A glutamate on a helix, with loops running alongside it, is the landmark of this site on a YbhB/YbcL family Raf kinase inhibitor-like protein from Pseudomonadota. Its carboxylate can accept hydrogen bonds, as can the backbone carbonyls of the loops. The binder is a nanobody (VHH). All structures and effects on binding described here are computed estimates, and none has been tested experimentally.

Target sequence: MAGFAAGALCLSWALSAQAAPPFELVAKGLLDNASLSRANAGNGKDASGAMCGGENISPELYFSHPPAGTKSFAVTLYDPDGGTGLGFVHWVVYGIPASMKSLQRGVGAKGPEGSTPGTGGTNGQGYYGPCPPLGDKPHHYIFQAYALDLEPGALKAGLKRDELIEEMRGHVLASSSVMLRYARPGKRGGK

Starting nanobody: EVQLVESGGGLVQPGRSLTLSCAASGFTVGSYRMGWYRQAPGKQRELVAAISGSSTDYADSVKGRFTISRDNAKNSIYLQMNSLRPEDTALYYCARLTGTKTDKADVWGQGTQVTVSS

Folding the sequences together gives this model.
């Protein structure tokens, strides 16, 4: 009597071991380290009183593959090179409904529908576009997205970036960033 | 099933303290803005305290006397009421709030009576 060899190797790949695609923040048409356009730059004045020269239009952003359990998104825009290297916050927005798959171009002026505005480096709300000093090498503008288990409206309006980070602690399901570059043409100290 | 259950109400003398509790089931209190409302006889229901993340807000009439808190491990919120006054007499409700500006609620408890009298 030959015993059955249970030699059927279970070569069934553990399909459950395949990781879900990572959560990703995508800037439409811009790879990481690409340049922002003049349209994305600020439309106010720099410290010398010269116009920043832009149109203050936030780029179009997508949230791909948000993890299960995502109830809202937050987005920040931060320039670590700003403020003479001490950093400058260009945008804080949160409570973005999980149903929102993208932030349309220019939405930063009023914020995405249903979202909650935070407070940026100007002590104002909404997208404040790049206005780096003339003659600086391109600054690093970091768009950071967070997928959160907080409902839209769970947090109060007007949080600064550091305050928002503290409120999100323990609630971040995933995060992703895209870093974009910008420099203004012209001479250092120009008028 | 989503529920809020208040407890801790009762009859107390003026100047004394009382702690209200609200146990939530069917959702996580830490994911929501939560609040305490009260309704005195013949009056409209009013928000007395709200908690939004780590931030708290209070009606002017209770500021400095009442404290809202949350215990995520017990999925509960609390209202510590100190220096109670006869005008604090009301039916107190726990609520799950929607939005930051409207102070609308989409889930209500049954309420717990607080009576402050000599």
């Amino acid at each position: 009597m030959a015993g059955f060899a249970a030699g059927a190797l279970c070569l069934s790949w553990a399909l459950s071991a395949q990781a879900a695609p990572p959560f990703e923040l995508v800037a439409k048409g811009l790879l990481d380290n690409a340049s922002l356009s003049r349209a994305n730059a600020g439309n106010g004045k720099d410290a010398s009183g010269a116009m920043c020269g832009g149109e203050n239009i936030s780029p179009e952003l997508y949230f791909s593959h948000p993890p299960a359990g995502t109830k809202s998104f937050a987005v920040t825009l931060y320039d670590p090179d700003g403020g003479t290297g001490l950093g400058f916050v260009h945008w804080v927005v949160y409570g973005i409904p999980a149903s929102m798959k993208s932030l349309q171009r220019g939405v930063g002026a009023k914020g995405p529908e249903g979202s909650t505005p935070g407070t940026g480096g100007t002590n104002g709300q909404g997208y404040y576009g790049p206005c780096p000093p003339l003659g600086d090498k391109p600054h690093h503008y970091i768009f950071q997205a967070y997928a959160l288990d907080l409902e839209p409206g769970a947090l109060k309006a007007g949080l600064k970036r550091d305050e928002l980070i503290e409120e999100m602690r323990g609630h971040v399901l995933a995060s992703s960033s895209v870093m974009l570059r910008y420099a203004r043409p012209g001479k250092r100290g120009g008028k | 099933e989503v529920q809020l259950v208040e407890s801790g109400g009762g009859l107390v003398q003026p100047g004394r303290s009382l702690t209200l509790s609200c146990a939530a089931s069917g959702f996580t209190v830490g994911s929501y803005r939560m609040g305490w409302y009260r309704q005195a006889p013949g009056k409209q229901r009013e928000l007395v305290a709200a908690i939004s993340g780590s931030s708290t807000d209070y009606a002017d009439s209770v500021k400095g006397r009442f404290t809202i808190s949350r215990d995520n491990a017990k999925n509960s919120i609390y209202l510590q009421m100190n220096s109670l006054r006869p005008e604090d007499t009301a039916l107190y409700y726990c609520a799950r709030l929607t939005g930051t500006k409207t102070d609308k609620a989409d889930v209500w408890g049954q309420g717990t009576q607080v009576t402050v009298s000599s």

Residues are numbered sequentially along each chain, without an antibody numbering scheme. In the starting model, Ser31 of CDR1 hydrogen-bonds to the backbone of target Asp149 and Glu151, while Tyr32 lies against Glu151. In CDR2, Gly53, Ser54 and Ser55 hydrogen-bond to target Ala154, Glu167 (the helical glutamate) and Lys156, respectively. Thr100 of CDR3 rests on target Gly153.

The first candidate is Gly53→Val, at a glycine whose backbone pairs with that of target Ala154. It ranks far worse than the starting design. No reliable pose emerges, perhaps because valine branches close to the main chain and restricts the loop without offering a polar group in return.

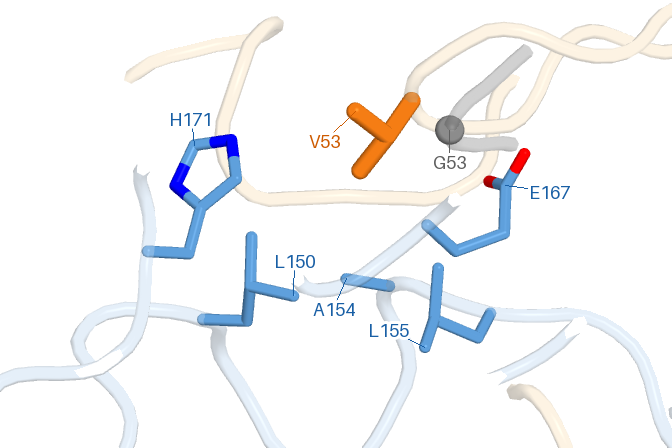
Gly53→Val near target Ala154, Glu167 and His171, with the old residue in gray, the new in orange and the target's residues in blue. Each close-up shows one of several predicted models, with close polar atoms joined by dashes; the discussion ignores those that don't recur across predictions.

Tyr32→Lys replaces the ring lying against target Glu151 with a flexible, positively charged chain. This candidate is far inferior by the score, and its placement on the target is uncertain. A nearby opposite charge is apparently not enough to make lysine fit here.

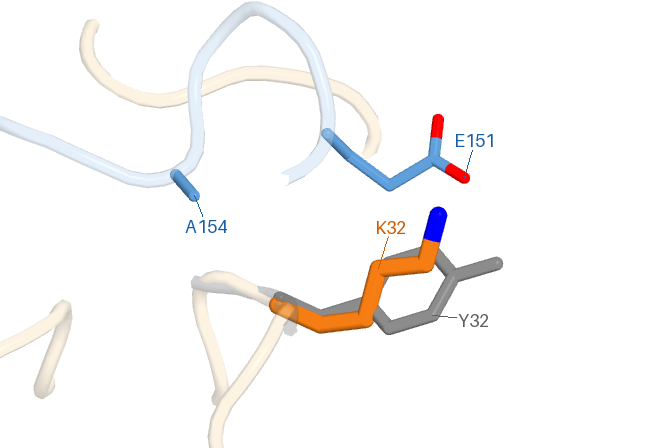
Tyr32→Lys, overlaid on the earlier pose, with target Glu151 and Ala154.

Ser54→Arg + Gly99→Arg + Thr100→Pro changes a serine bonded to target Glu167 and two CDR3 residues at target Gly153, which Gly99 grazes and Thr100 rests on. The combination ranks far worse and has no dependable pose. Bulky arginines or a proline-stiffened loop could be responsible, but their effects cannot be separated.

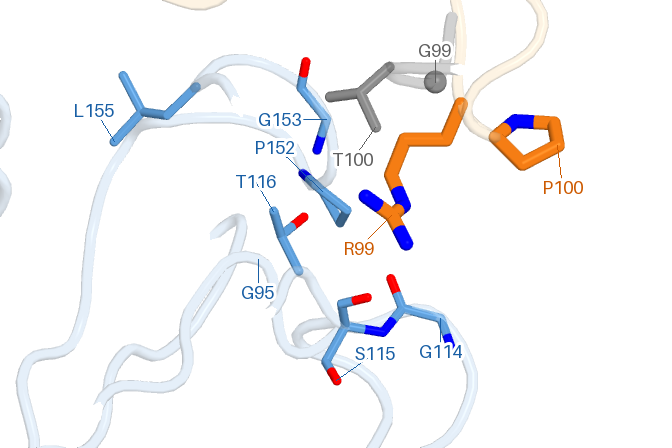
Thr100→Pro and Gly99→Arg, overlaid on the earlier pose, near target Thr116, Pro152 and Gly153.

Next comes Gly30→Val + Tyr32→Asn + Gly53→Asn. Gly30 brushes target Leu150 and His171, Tyr32 lies against Glu151, and Gly53 bonds to Ala154. The candidate ranks better and becomes the best design so far, carrying all three edits forward.

The pose shifts. Asn53 fits against target Glu167 and His171, hydrogen-bonding to both and to the backbone of Arg169, while Val30 and Asn32 keep their predecessors' contacts. Elsewhere, Ser31 gains a bond to target Lys71, Arg33 settles on target Ala154, and Ser52 bonds to that alanine's backbone. Ser55 and Thr100 lose their packing on target Lys156 and Gly153. An amide both donates and accepts hydrogen bonds, which may explain why asparagine suits position 53 where valine does not, although the gain belongs to the three edits together.

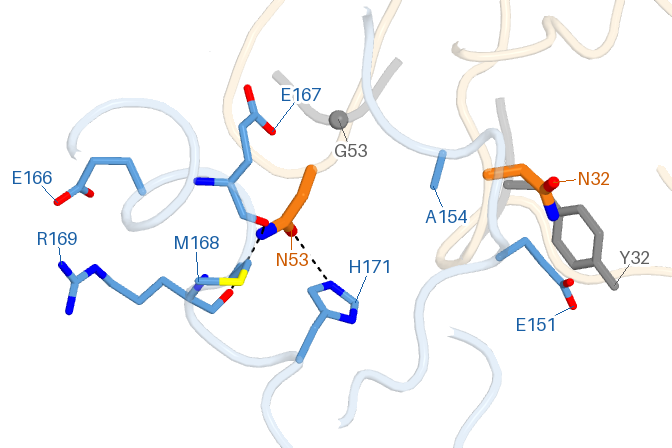
Gly53→Asn and Tyr32→Asn with target Glu151, Glu167, Arg169 and His171.

Gly99→Val alters a glycine that now shares a backbone hydrogen bond with target Gly153. By the score, the result is far inferior to the best design so far. Valine makes no lasting target contact, though Thr100 now leans on target Gly153 and Lys156. The loop may need a backbone shape that glycine adopts more easily.

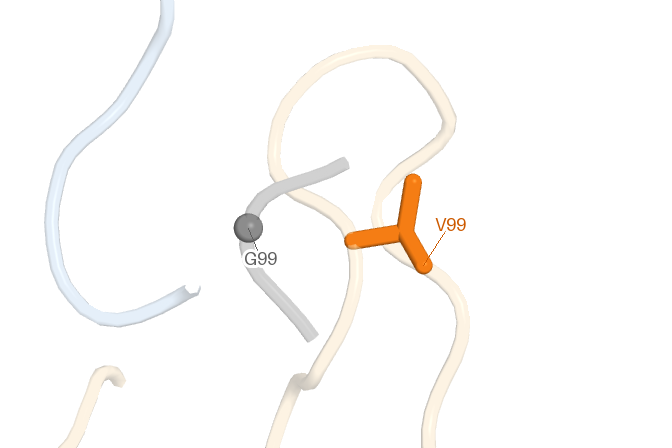
Gly99→Val, with the old binder overlaid on the new pose and no target residue near enough to draw.

Thr100→Ala trims a residue that only skims target Thr116 and Ala157. This candidate is superior by the score, and the edit is kept. Ala100 sits against Thr116 and forms a backbone-to-backbone hydrogen bond with Ala157, on which binder Lys101 now also rests. In CDR2, Ser52 trades its bond to target Ala154 for one to Glu167, and Ser54 presses against that glutamate. The smaller side chain probably lets CDR3 come close enough for the backbones to pair.

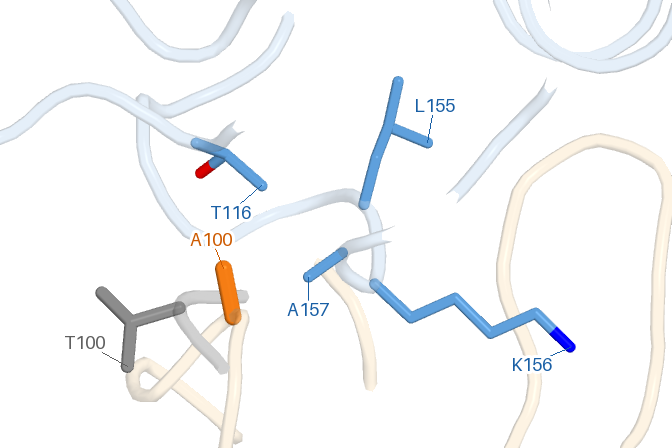
Thr100→Ala with target Thr116, Lys156 and Ala157.

Asn32→Tyr restores the starting residue at a position lying against target Glu151. It ranks far worse than the best design so far, and the model cannot place it reliably. Since the starting design accommodates tyrosine, the shifted pose may leave less room for a ring.

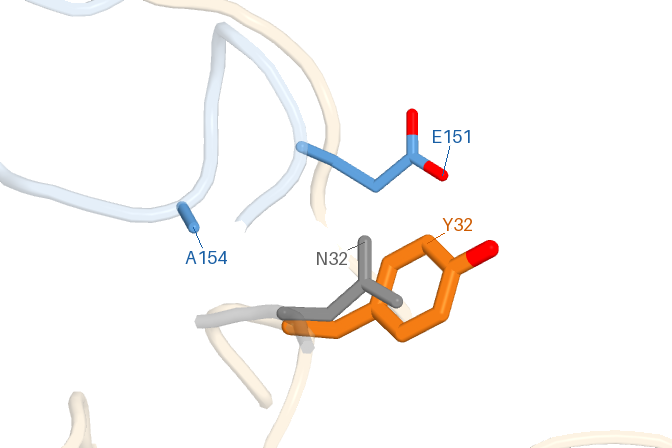
Asn32→Tyr beside target Glu151 and Ala154.

Gly99→Ala adds a methyl group to a residue that by now has no stable target contact. The candidate ranks far worse. Alanine makes no stable contact either, but CDR2 changes: Ser52 returns from target Glu167 to Ala154, and Asn53 and Ser54 stop packing against Glu167. Together with the valine result, this suggests that Gly99 matters through loop shape, with effects that reach beyond CDR3.

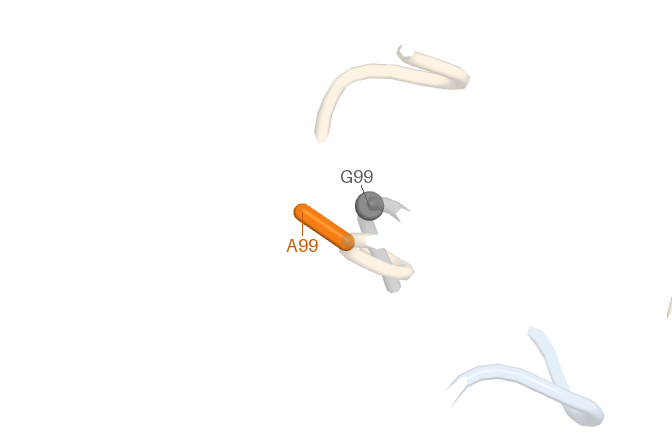
Gly99→Ala, with no target residue near enough to draw.

Ser52→Tyr + Asn53→His + Ser54→Lys replaces a run of residues that all hydrogen-bond to target Glu167, with Asn53 also reaching Arg169 and His171. The score puts it far below the best design so far. No trustworthy pose is found, plausibly because larger side chains cannot gather as closely around the glutamate.

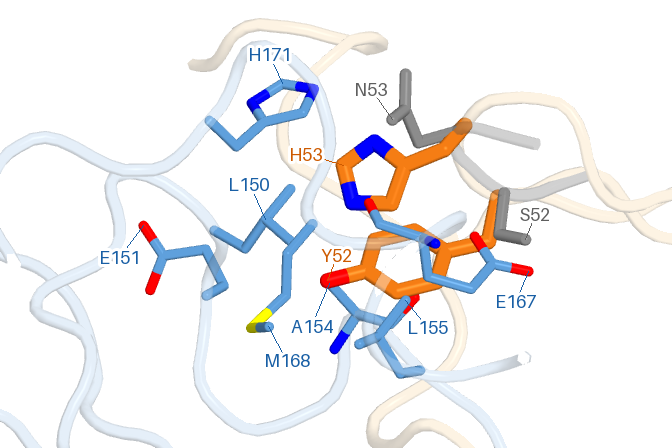
Asn53→His and Ser52→Tyr, overlaid on the earlier pose, near target Ala154, Glu167 and His171.

Lys101→Asn shortens a side chain that lies across target Pro117 and Ala157. It proves far inferior by the score. Asparagine holds no consistent contact with the target. Both target residues are nonpolar, so lysine probably contributes through its long hydrocarbon stem, which asparagine lacks.

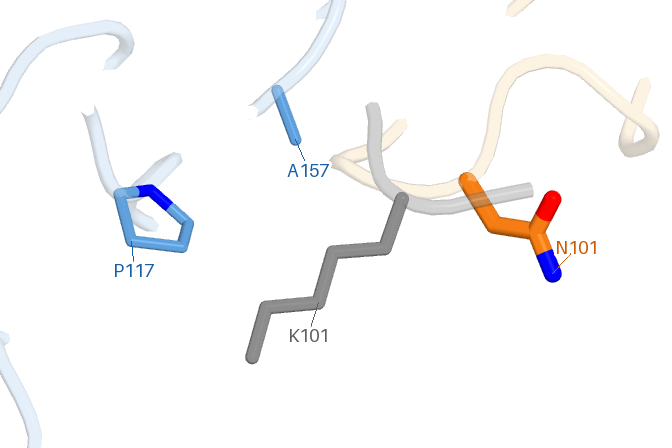
Lys101→Asn with target Pro117 and Ala157.

Ser31→Tyr + Asn53→His + Asp57→Glu spans two loops. Ser31 bonds to target Lys71, Asp149 and Glu151, Asn53 bonds to Glu167, Arg169 and His171, and Asp57 forms a salt bridge with Lys156. The candidate ranks far worse, with no clear docking position. Each replacement is larger and could disturb closely spaced polar contacts, but none can be blamed alone.

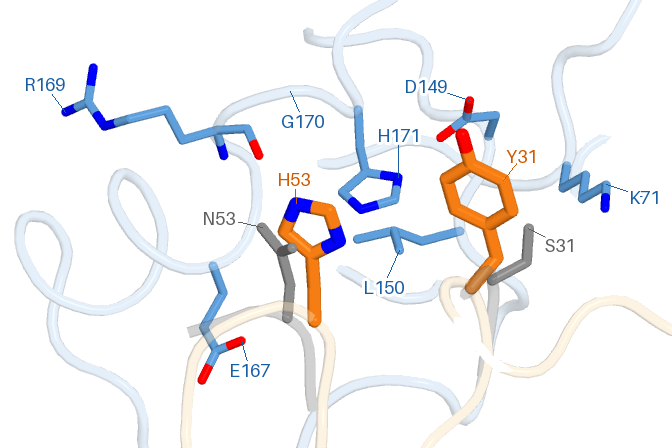
Asn53→His and Ser31→Tyr, overlaid on the earlier pose, near target Lys71, Asp149, Glu167 and His171.

Val30→Gly reverts a residue in only light contact with target Leu150 and His171. The reversion ranks worse. Glycine brushes the same residues, while binder Lys101 loses its packing against target Ala157. This isolates a contribution from Val30, though its own contacts do not explain why it helps.

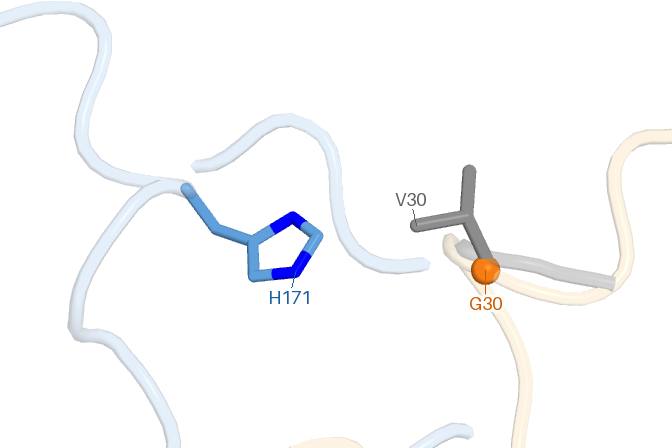
Val30→Gly beside target His171.

In Ser31→His + Arg33→Glu + Ser55→Arg, the edits fall on the serine bonded to target Lys71, Asp149 and Glu151, the arginine resting on Ala154, and a serine now bonded to Glu167. The result is far inferior by the score, and its pose is unresolved. Crowding at the serine positions or a new negative charge near an acidic surface might each contribute.

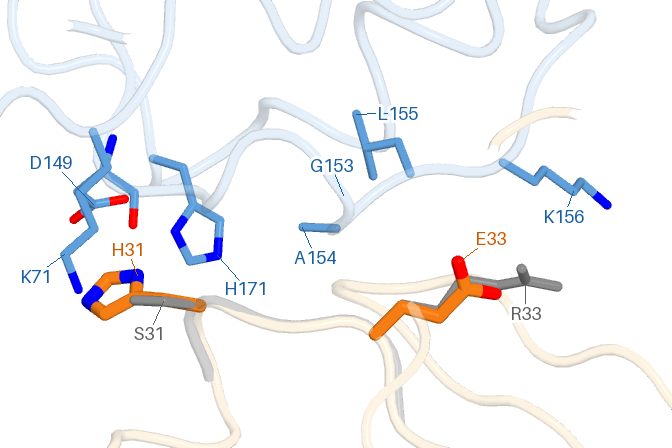
Ser31→His and Arg33→Glu, overlaid on the earlier pose, near target Lys71, Asp149 and Ala154.

Ser52→Arg + Ser54→Thr + Leu97→Ile changes serines bonded to target Glu167 and a leucine that grazes target Gly153. It ranks far worse and yields no convincing pose. Arginine could in principle pair with the glutamate, but the space may suit only small donors. With three edits at once, the cause stays open.

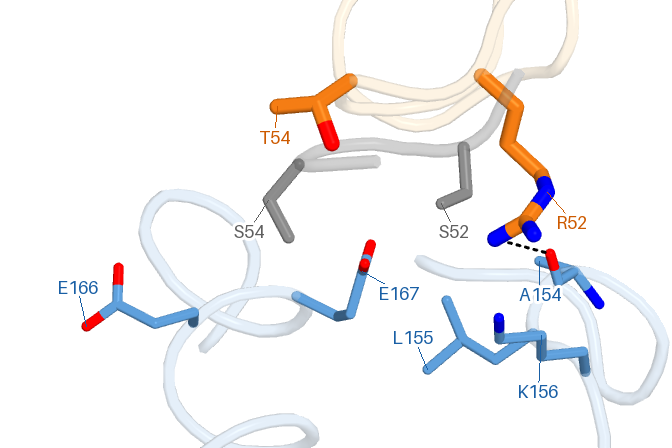
Ser52→Arg and Ser54→Thr with target Ala154, Lys156, Glu166 and Glu167.

Ser54→Asp changes a serine that nestles against target Glu166 and Glu167 and hydrogen-bonds to the latter. By the score it is far inferior, and the model finds no secure placement. The likely reason is that a hydroxyl donor gives way to a carboxylate, which both glutamates would repel.

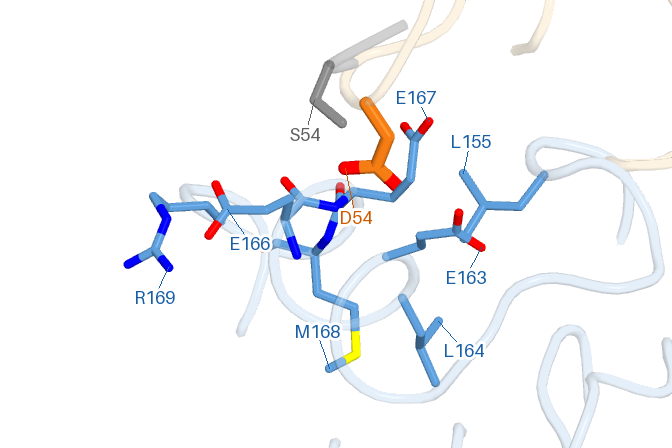
Ser54→Asp, overlaid on the earlier pose, near target Glu163, Glu166 and Glu167.

Asn32→Phe puts a nonpolar ring in place of the amide against target Glu151. This candidate ranks far worse and cannot be positioned with confidence. Phenylalanine and tyrosine fare alike in this background, which points to the ring's bulk more than to tyrosine's hydroxyl.

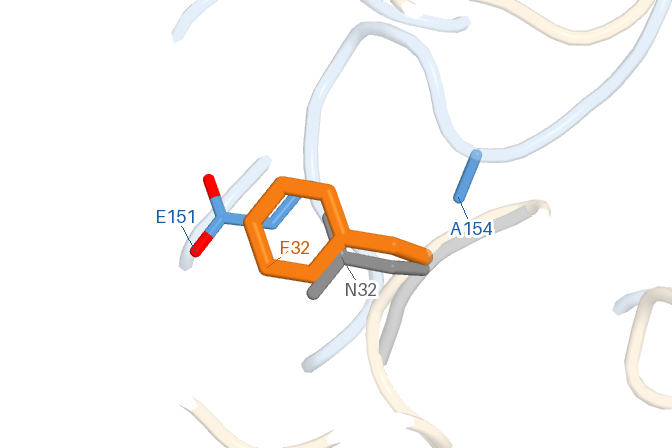
Asn32→Phe, overlaid on the earlier pose, with target Glu151 and Ala154.

The best design overall carries Gly30→Val + Tyr32→Asn + Gly53→Asn + Thr100→Ala. It ranks far better than the starting nanobody, and its interface is predicted with confidence.

Final sequence: EVQLVESGGGLVQPGRSLTLSCAASGFTVVSNRMGWYRQAPGKQRELVAAISNSSTDYADSVKGRFTISRDNAKNSIYLQMNSLRPEDTALYYCARLTGAKTDKADVWGQGTQVTVSS

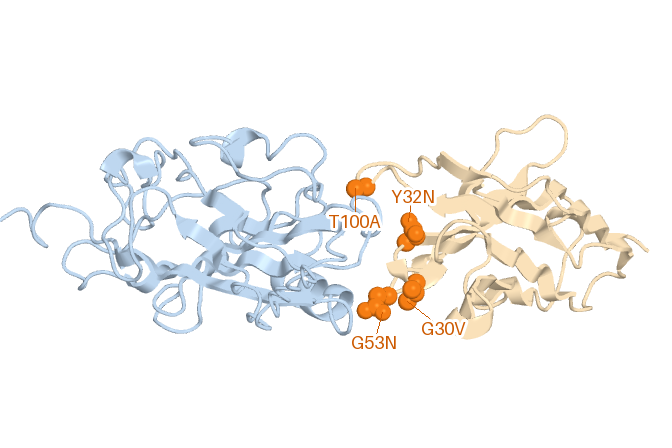
The final complex, with the target in pale blue, the binder in pale orange and side chains that differ from the start as orange spheres.

For this target, the predictions favor a binder that surrounds Glu167 with small, neutral hydrogen-bond donors: serines at 52, 54 and 55, and an asparagine at 53 that also reaches target Arg169 and His171. Nearby, binder Asp57 pairs with target Lys156. In CDR1 they favor valine at 30, a serine at 31 for target Lys71 and the Asp149 and Glu151 backbone, a compact asparagine at 32, and Arg33 against target Ala154. CDR3 does best with a flexible glycine at 99, a small alanine at 100 whose backbone meets target Ala157, and a long lysine at 101 across target Pro117 and Ala157.

In this pose, the predictions argue against a negative charge at 54, an aromatic ring at 32, a side chain at 99 and a short polar residue at 101. Bulky replacements at 31 and along 52 to 55 also look unfavorable, although that evidence comes from combined edits.